Mutating a nanobody against a Roseovarius DUF6916 protein

A histidine stands on a strand of the target, with an isoleucine and several prolines nearby and acidic residues around the edges. This site belongs to a DUF6916 domain-containing protein from Roseovarius, and the binder was a 119-residue nanobody (VHH). Every structure and outcome here was computed by evaluating modelled interfaces, and none was measured.

Target sequence: MKLTAALFEPHVGEDIIVHLDDGTPFPLKLENVNRATGPTAQGPDTDAADCTVFSLGLAGPPQPVIKALTYPMTLPGHDPIHLFISPHAQDDDATYYNIAVT

Starting nanobody: QVQLVESGGGLVQAGGSLRLSCAASGIVSRIAYMGWYRQAPGKERELVAGIMIRTGAAYYADSVKGRFTISRDNAKNTVYLQMNSLKPEDTAVYYCAALLRGLRGEAYWGQGTQVTVSS

The predicted pose of the binder on its target:
Amino acid sequence: MKLTAALFEPHVGEDIIVHLDDGTPFPLKLENVNRATGPTAQGPDTDAADCTVFSLGLAGPPQPVIKALTYPMTLPGHDPIHLFISPHAQDDDATYYNIAVT
Amino acid sequence: QVQLVESGGGLVQAGGSLRLSCAASGIVSRIAYMGWYRQAPGKERELVAGIMIRTGAAYYADSVKGRFTISRDNAKNTVYLQMNSLKPEDTAVYYCAALLRGLRGEAYWGQGTQVTVSS
Repeated sequence: MKLTAALFEPHVGEDIIVHLDDGTPFPLKLENVNRATGPTAQGPDTDAADCTVFSLGLAGPPQPVIKALTYPMTLPGHDPIHLFISPHAQDDDATYYNIAVT
Repeated sequence: QVQLVESGGGLVQAGGSLRLSCAASGIVSRIAYMGWYRQAPGKERELVAGIMIRTGAAYYADSVKGRFTISRDNAKNTVYLQMNSLKPEDTAVYYCAALLRGLRGEAYWGQGTQVTVSS
């Protein structure tokens, strides 16, 4: 199954469960789905149903910070998928992660 | 604080069925996710099935799809794993885990229950 932005968009605001190397479940809250746009935008309604280039912004506990690696993760109603997750920012409340799908 | 107690493990012939239960107590209103994990000797612990408590959405490892079913009874704060068509490779200690809602999502683990499938 090819991954699309539409697969994730209904789950904004929900926890996605990431499974660490030892099987431990680790929660990341899906904060946003960012569809890729070209250098010249086509207008406000340029979404394709099959947008396959996008990024996910996620927030996790401030500690521990999980390493930038590919992890199995679960979505409601879907088989586990494997995506590269990287931390990119941290504050007192959270560590923030990004997933880029190309 | 959440405490998890697994039950229902045992010895069963291949092709048989078992039903595992995981009863949660403590701050159960904050549980967002419960899952079943298993660890066979010499192997790493792996996901078997998980369920989001609010929505009931379920997830399964490929190795158990079509054979195992996770379900919940929110009134009893209990999650079940119905295991059908058991195979010797399903032999493991089965652990229940829970994650609390929010960014403080440390996992809580039960003690485990042994499942042994004989050929």

Numbering runs sequentially along each chain, without an antibody scheme. In the starting model, binder framework residues Tyr37 and Leu47 lay against target His19. From the binding loops, Tyr33 met target Ile17, Tyr59 met target Thr74, and Leu99 spanned target Ile17, Pro25 and Pro27. All mutations were in the binder, and each variant was built on and compared with the running best, initially the starting design.

1. Ala57Val + Leu99Glu + Leu103Asn + Arg104Leu was predicted to bind worse. No reliable pose emerged, leaving only the old contacts as evidence. Leu99 in CDR3 had rested on nonpolar target side chains, and Leu103 on target Ala59 and Gly60. A charge and an amide may have suited these surfaces poorly, though no single mutation could be blamed.

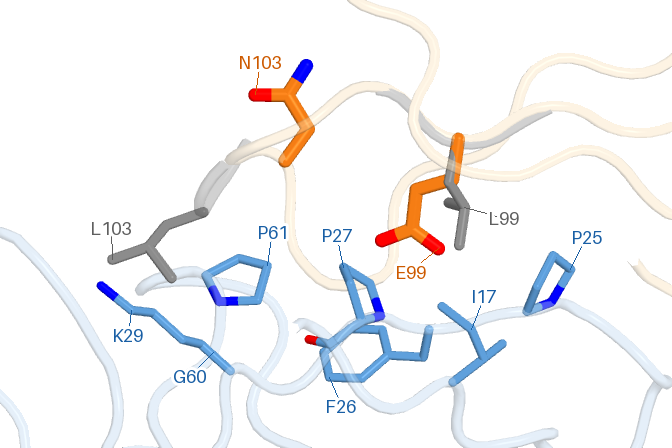
Leu99Glu and Leu103Asn near target Ile17, Pro25, Pro27 and Gly60, with old side chains gray, new ones orange and target residues blue. Dashes in these pictures mark polar contacts in a single prediction; the discussion ignores those that don't recur across predictions.

2. Ala57Val + Ala97Pro + Leu103Ile was expected to hurt, and its placement was uncertain. Ala57 in CDR2 had packed against target Pro76, where a branched valine might crowd. Ala97 had only grazed target Pro25, but proline removes a backbone NH and could have disturbed the base of CDR3.

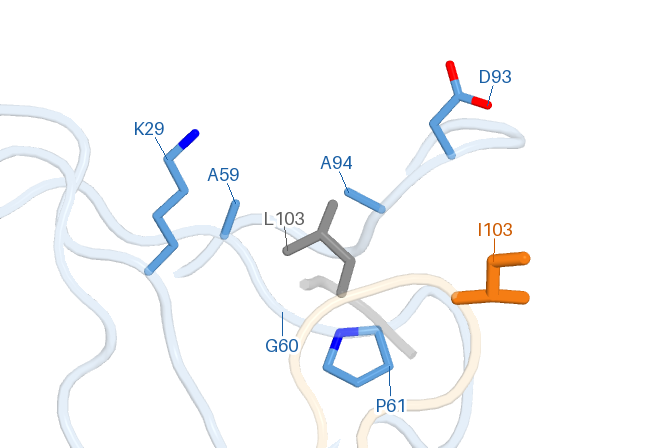
Leu103Ile near target Ala59, Gly60 and Pro61.

3. Tyr33Gly was predicted to bind worse, with no dependable pose. The CDR1 tyrosine had leaned on target Ile17. Removing the side chain altogether probably uncovered that residue and may have loosened the loop.

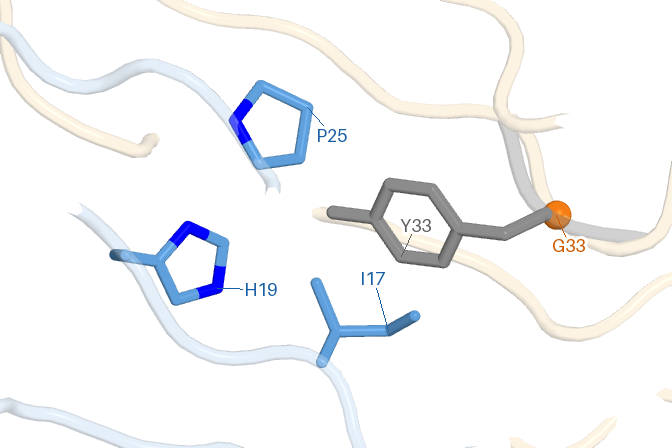
Tyr33Gly beside target Ile17, His19 and Pro25.

4. Ala32Leu was predicted to bind much better and became the running best. The CDR1 alanine had scarcely reached target Asp15, whereas leucine packed against it. Binder Met52 gained contact with target Ile17, Leu99 traded target Ile17 for Phe26, and Leu103 left target Gly60. The longer side chain seemed to fill space at the rim and settle the interface differently.

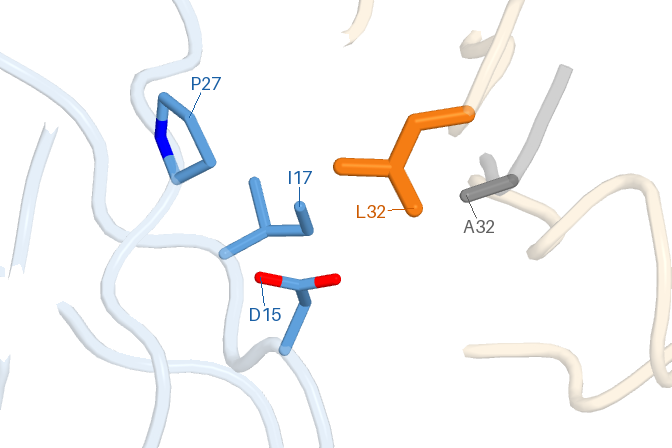
Ala32Leu with target Asp15, Ile17 and Pro27.

5. Tyr59His + Leu99Asp + Gly105Val was expected to hurt badly, and the model could not place it with confidence. Tyr59 in CDR2 had covered target Thr74, Leu75 and Pro76, while Leu99 had covered target Pro25, Phe26 and Pro27. A smaller, more polar ring and a carboxylate were plausibly poor replacements. Valine might also have crowded the spot where Gly105 brushed target Phe26.

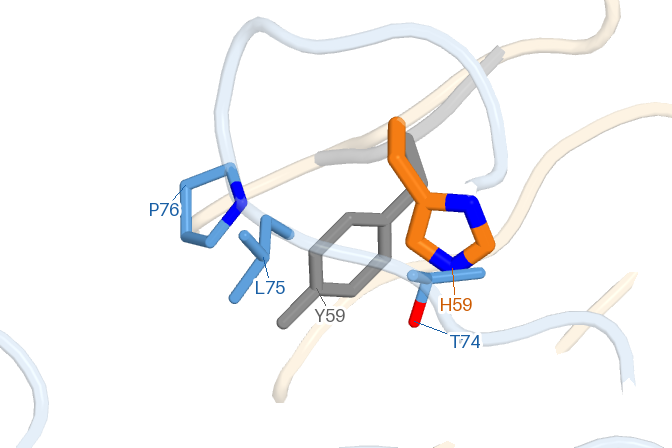
Tyr59His beside target Thr74, Leu75 and Pro76.

6. Met52Phe was predicted to bind much worse. The CDR2 methionine had touched target Ile17, and the ring added target Thr74, Leu75 and Pro76. Meanwhile binder Tyr59 lost target Leu75 and Pro76 and picked up Pro80. The ring may have displaced its neighbour, but the contacts did not explain so large a setback.

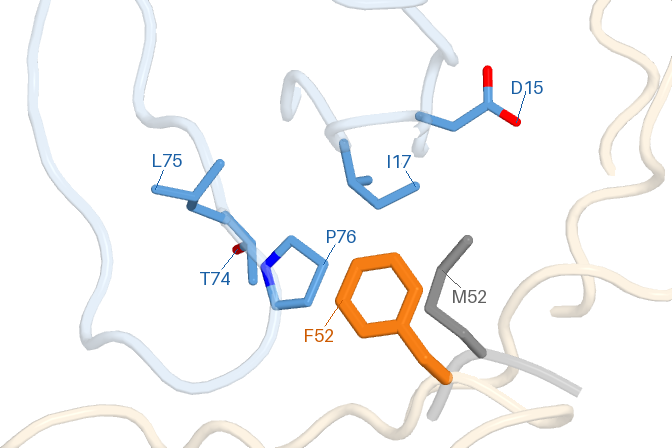
Met52Phe among target Ile17, Thr74, Leu75 and Pro76.

7. Tyr33Asp + Met52Phe + Leu103Arg + Gly105Ala was predicted to bind better, and all four mutations entered the running best. Asp33 kept the contact with target Ile17 but lost the tyrosine's reach to Pro25. Phe52 packed on target Ile17, Thr74 and Pro76, and Ala105 on target Phe26. Arg103 only skimmed target Pro62, where leucine had packed. Binder Tyr59 shifted to target Pro80 again, binder Tyr60 made a backbone hydrogen bond to target Asp79, and binder Asp62 no longer lay close to that like charge. Since Phe52 had been harmful alone, its effect apparently depended on context. Shrinking residue 33 may have made room for it, although this pairing was never isolated.

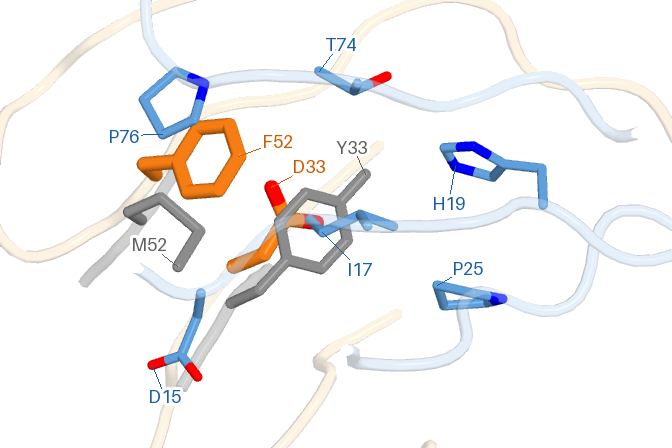
Met52Phe and Tyr33Asp around target Ile17, His19, Thr74 and Pro76.

8. Arg104Ile left predicted binding about the same and was not kept. Both side chains made only glancing contact with target Pro61, which suggested that this CDR3 position contributed little, whether charged or nonpolar.

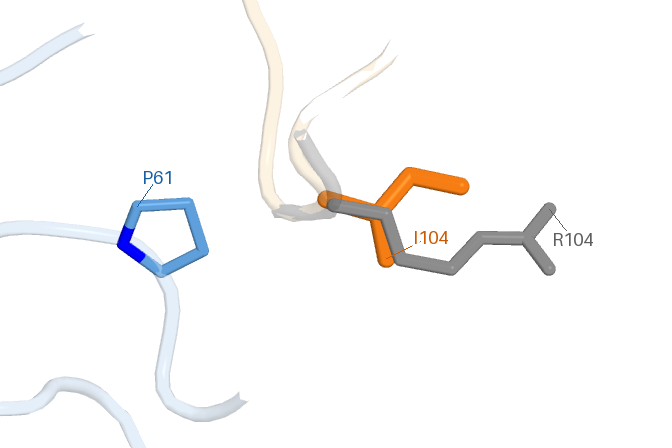
Arg104Ile near target Pro61.

9. Leu32Phe + Phe52Trp + Tyr59Arg + Leu99Tyr was expected to hurt greatly. The binder shifted on the target. Phe32 left target Asp15 for Ile17, Pro25 and Pro27, while Tyr99 held only target Thr24 and Pro25. Trp52 reached target Asp15, and Arg59 gave up target Thr74 and Pro80 while bonding to the backbone of target Gly23. Binder Tyr37 lost both its packing and its hydrogen bond with target His19. The larger side chains apparently could not fit the earlier arrangement together.

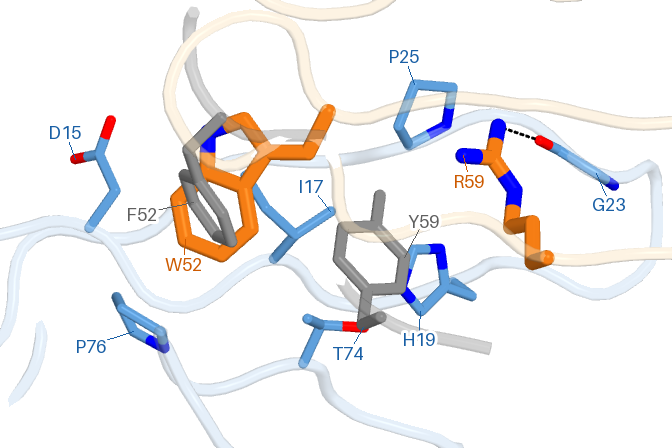
Phe52Trp and Tyr59Arg with target Asp15, Ile17, His19, Gly23 and Thr74.

10. Gly56Ser + Ala57Ser + Arg103Lys was predicted to bind better and was carried forward as the running best. Ala57 had merely brushed target Pro76 and Gly77, but Ser57 hydrogen-bonded to the Gly77 backbone. A small hydroxyl suits such an exposed stretch of loop. Residue 56 still had no steady contact, and Lys103 stayed as peripheral as the arginine. The new bond was therefore the likeliest contributor, though it was not tested alone.

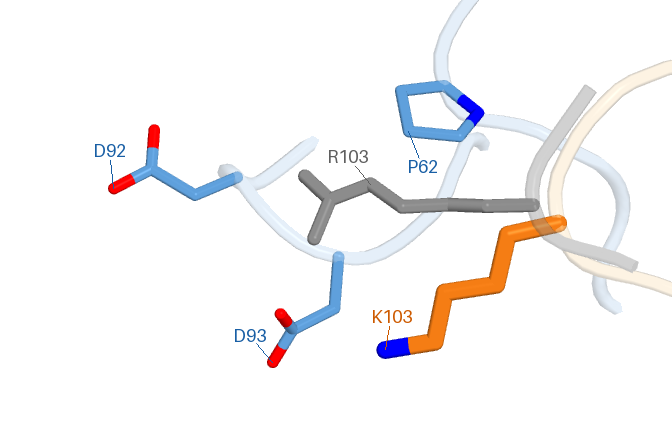
Arg103Lys near target Pro62, Asp92 and Asp93.

11. Arg54Pro was expected to hurt. This CDR2 arginine had formed a salt bridge with target Glu14 in the starting design, but by now only grazed it. Proline made no steady contact. The cost may have come from losing a positive charge near an acidic edge, or from constraining the loop.

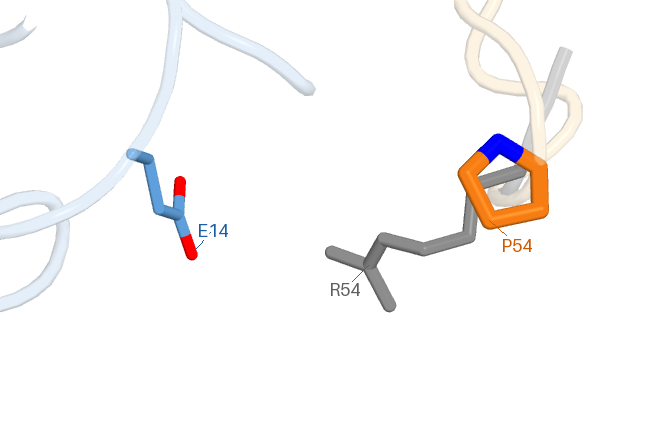
Arg54Pro near target Glu14.

12. Phe52Met + Ile53Gly + Leu99Val was predicted to bind far worse and gave no trustworthy pose. Phe52 had bridged target Ile17 and the stretch from Thr74 to Pro76, and Leu99 had spanned target Ile17, Pro25, Phe26 and Pro27. Both replacements probably covered less. Ile53 had lacked a steady target contact, but glycine there could have loosened CDR2.

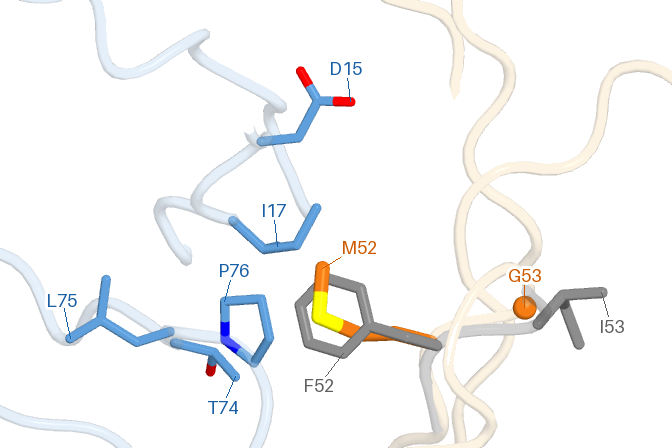
Phe52Met and Ile53Gly with target Ile17, Thr74, Leu75 and Pro76.

13. Ser57Leu + Tyr59Leu + Leu99Gln + Ala105Gly was expected to hurt severely, and its pose was unresolved. The mutations removed the hydroxyl that bonded to target Gly77, the ring against target His19, Thr74 and Pro80, and the methyl on target Phe26. They also put an amide into the nonpolar contact at binder position 99. Any of these could have mattered.

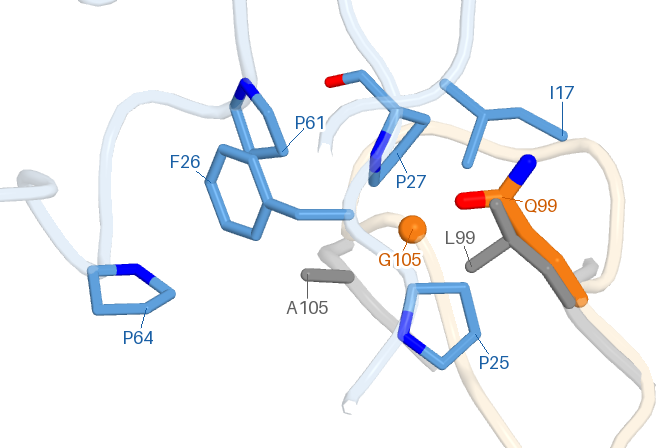
Leu99Gln and Ala105Gly near target Ile17, Pro25, Phe26 and Pro27.

14. For Leu32Asp + Tyr59Trp + Leu99Ile, the prediction was much worse binding, without a credible pose. Aspartate replaced the leucine that had packed on target Asp15, inviting charge repulsion. Tryptophan and isoleucine preserved the general chemistry of their positions but changed the shape presented to target His19 and Pro25, respectively.

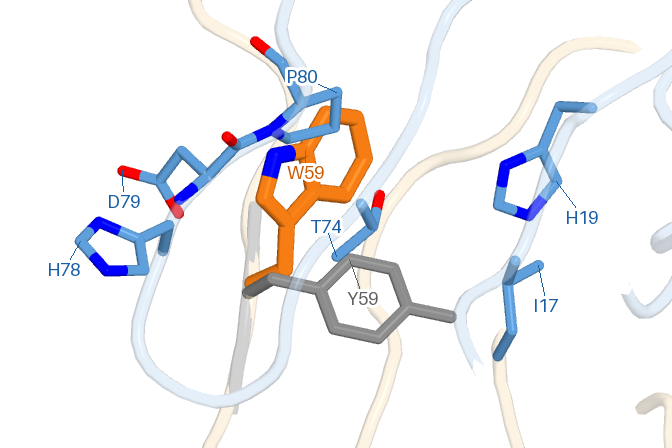
Tyr59Trp among target His19, Thr74, Asp79 and Pro80.

15. Asp33Phe + Ala58Arg + Leu99Ile was predicted to bind far worse, with no settled placement. A ring beside target Ile17 again accompanied binder Phe52, as in variant 6, consistent with crowding. However, Leu99Ile also moved a branch point in a well-packed side chain, and arginine added bulk where Ala58 had just touched target Asp79.

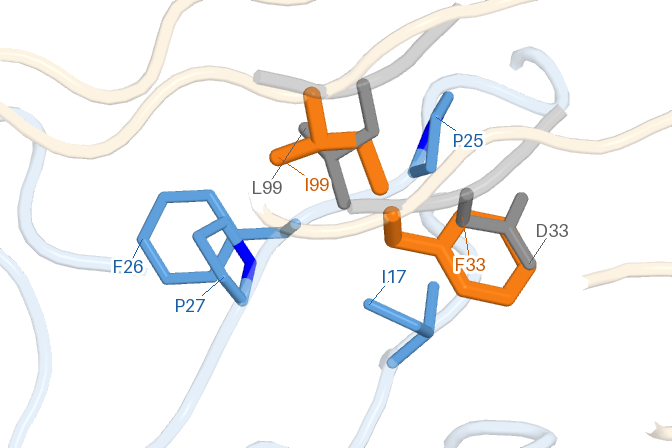
Leu99Ile and Asp33Phe with target Ile17, Pro25, Phe26 and Pro27.

16. Arg54Lys + Tyr59Leu + Leu99Trp + Ala105Leu was expected to hurt considerably, and no pose could be trusted. Lysine preserved the charge near target Glu14, so suspicion fell more on the other mutations. Position 59 lost its ring, while positions 99 and 105, which had both packed on target Phe26, grew together.

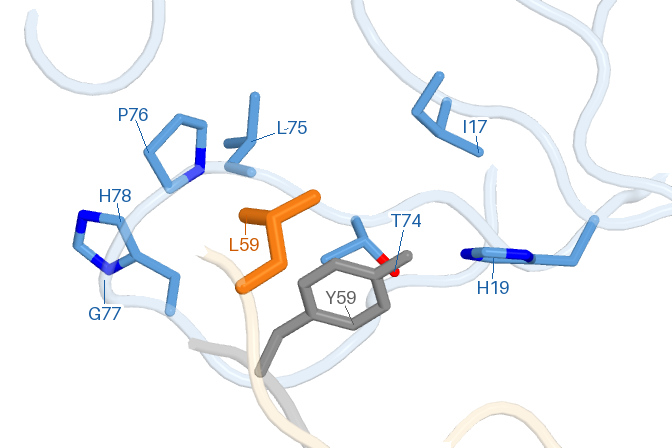
Tyr59Leu near target His19, Thr74, Leu75 and Pro76.

17. Tyr59Lys was predicted to bind much worse, and its position on the target was uncertain. As a lone mutation, it tied the loss directly to this residue. A flexible, charged chain presumably could not replace the flat ring against target His19, Thr74 and Pro80, even with target Asp79 nearby.

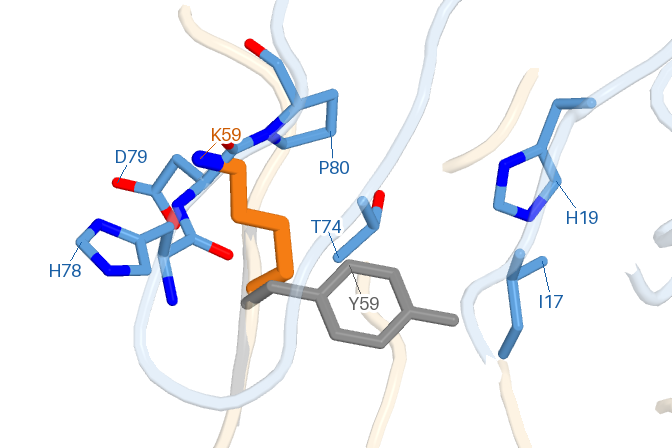
Tyr59Lys among target His19, Thr74, Asp79 and Pro80.

18. Leu32Phe + Leu99Phe + Arg101Leu was expected to hurt heavily and yielded no convincing pose. Arg101 in CDR3 had formed a salt bridge with target Asp15, which leucine cannot make. Rigid rings also replaced the leucines on target Asp15 and on the Pro25 patch, so lost charge pairing and poor fit were both possible causes.

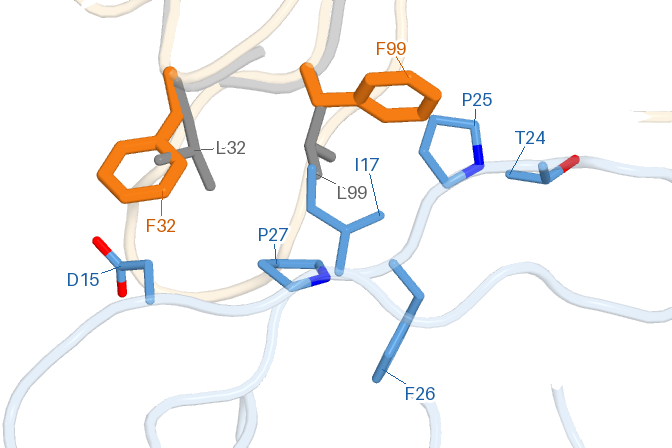
Leu32Phe and Leu99Phe with target Asp15, Ile17, Pro25, Phe26 and Pro27.

The best design overall was variant 10, which had a confidently modelled interface and was predicted to bind far better than the start. Its net changes were Ala32Leu + Tyr33Asp + Met52Phe + Gly56Ser + Ala57Ser + Leu103Lys + Gly105Ala.

Final nanobody: QVQLVESGGGLVQAGGSLRLSCAASGIVSRILDMGWYRQAPGKERELVAGIFIRTSSAYYADSVKGRFTISRDNAKNTVYLQMNSLKPEDTAVYYCAALLRGKRAEAYWGQGTQVTVSS

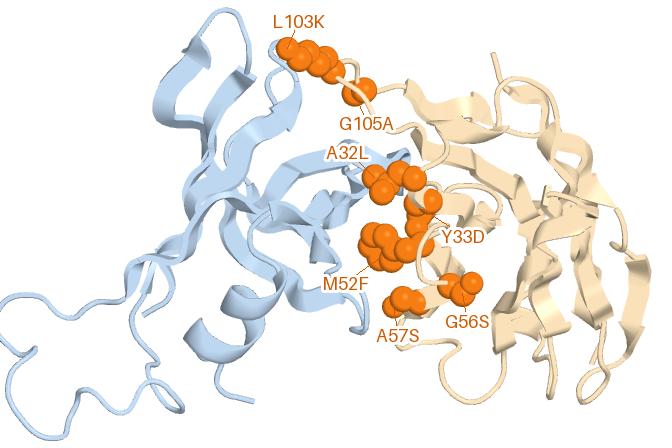
The whole final complex, with the target pale blue, the binder pale orange and side chains that differ from the start as orange spheres.

The predictions favored closely fitted nonpolar cover over target Ile17 and the stretch from Pro25 to Pro27. Binder Leu99 supplied it, flanked by small alanines at 105 and 107 and by Trp109. Every variant replacing Leu99 fared worse, though each carried other mutations. Around target His19, Thr74 and Pro80, the favored side chain was binder Tyr59, with Tyr37 and Leu47 also holding the histidine. Phe52 bridged target Ile17 and Pro76, but was favored only in a combination that included the smaller Asp33.

At the rim, the clearest single predicted gain came from binder Leu32 against target Asp15. The final model also paired binder Arg101 with target Asp15 and Lys65 with target Asp79, while Ser57 and Arg45 bonded to the target backbone at Gly77 and Asp22, respectively. Position 104 tolerated a change of chemistry. The predictions argued against glycine at 33, proline at 54 and lysine at 59 and, less directly, against charge at 99 or enlarging several packed side chains at once.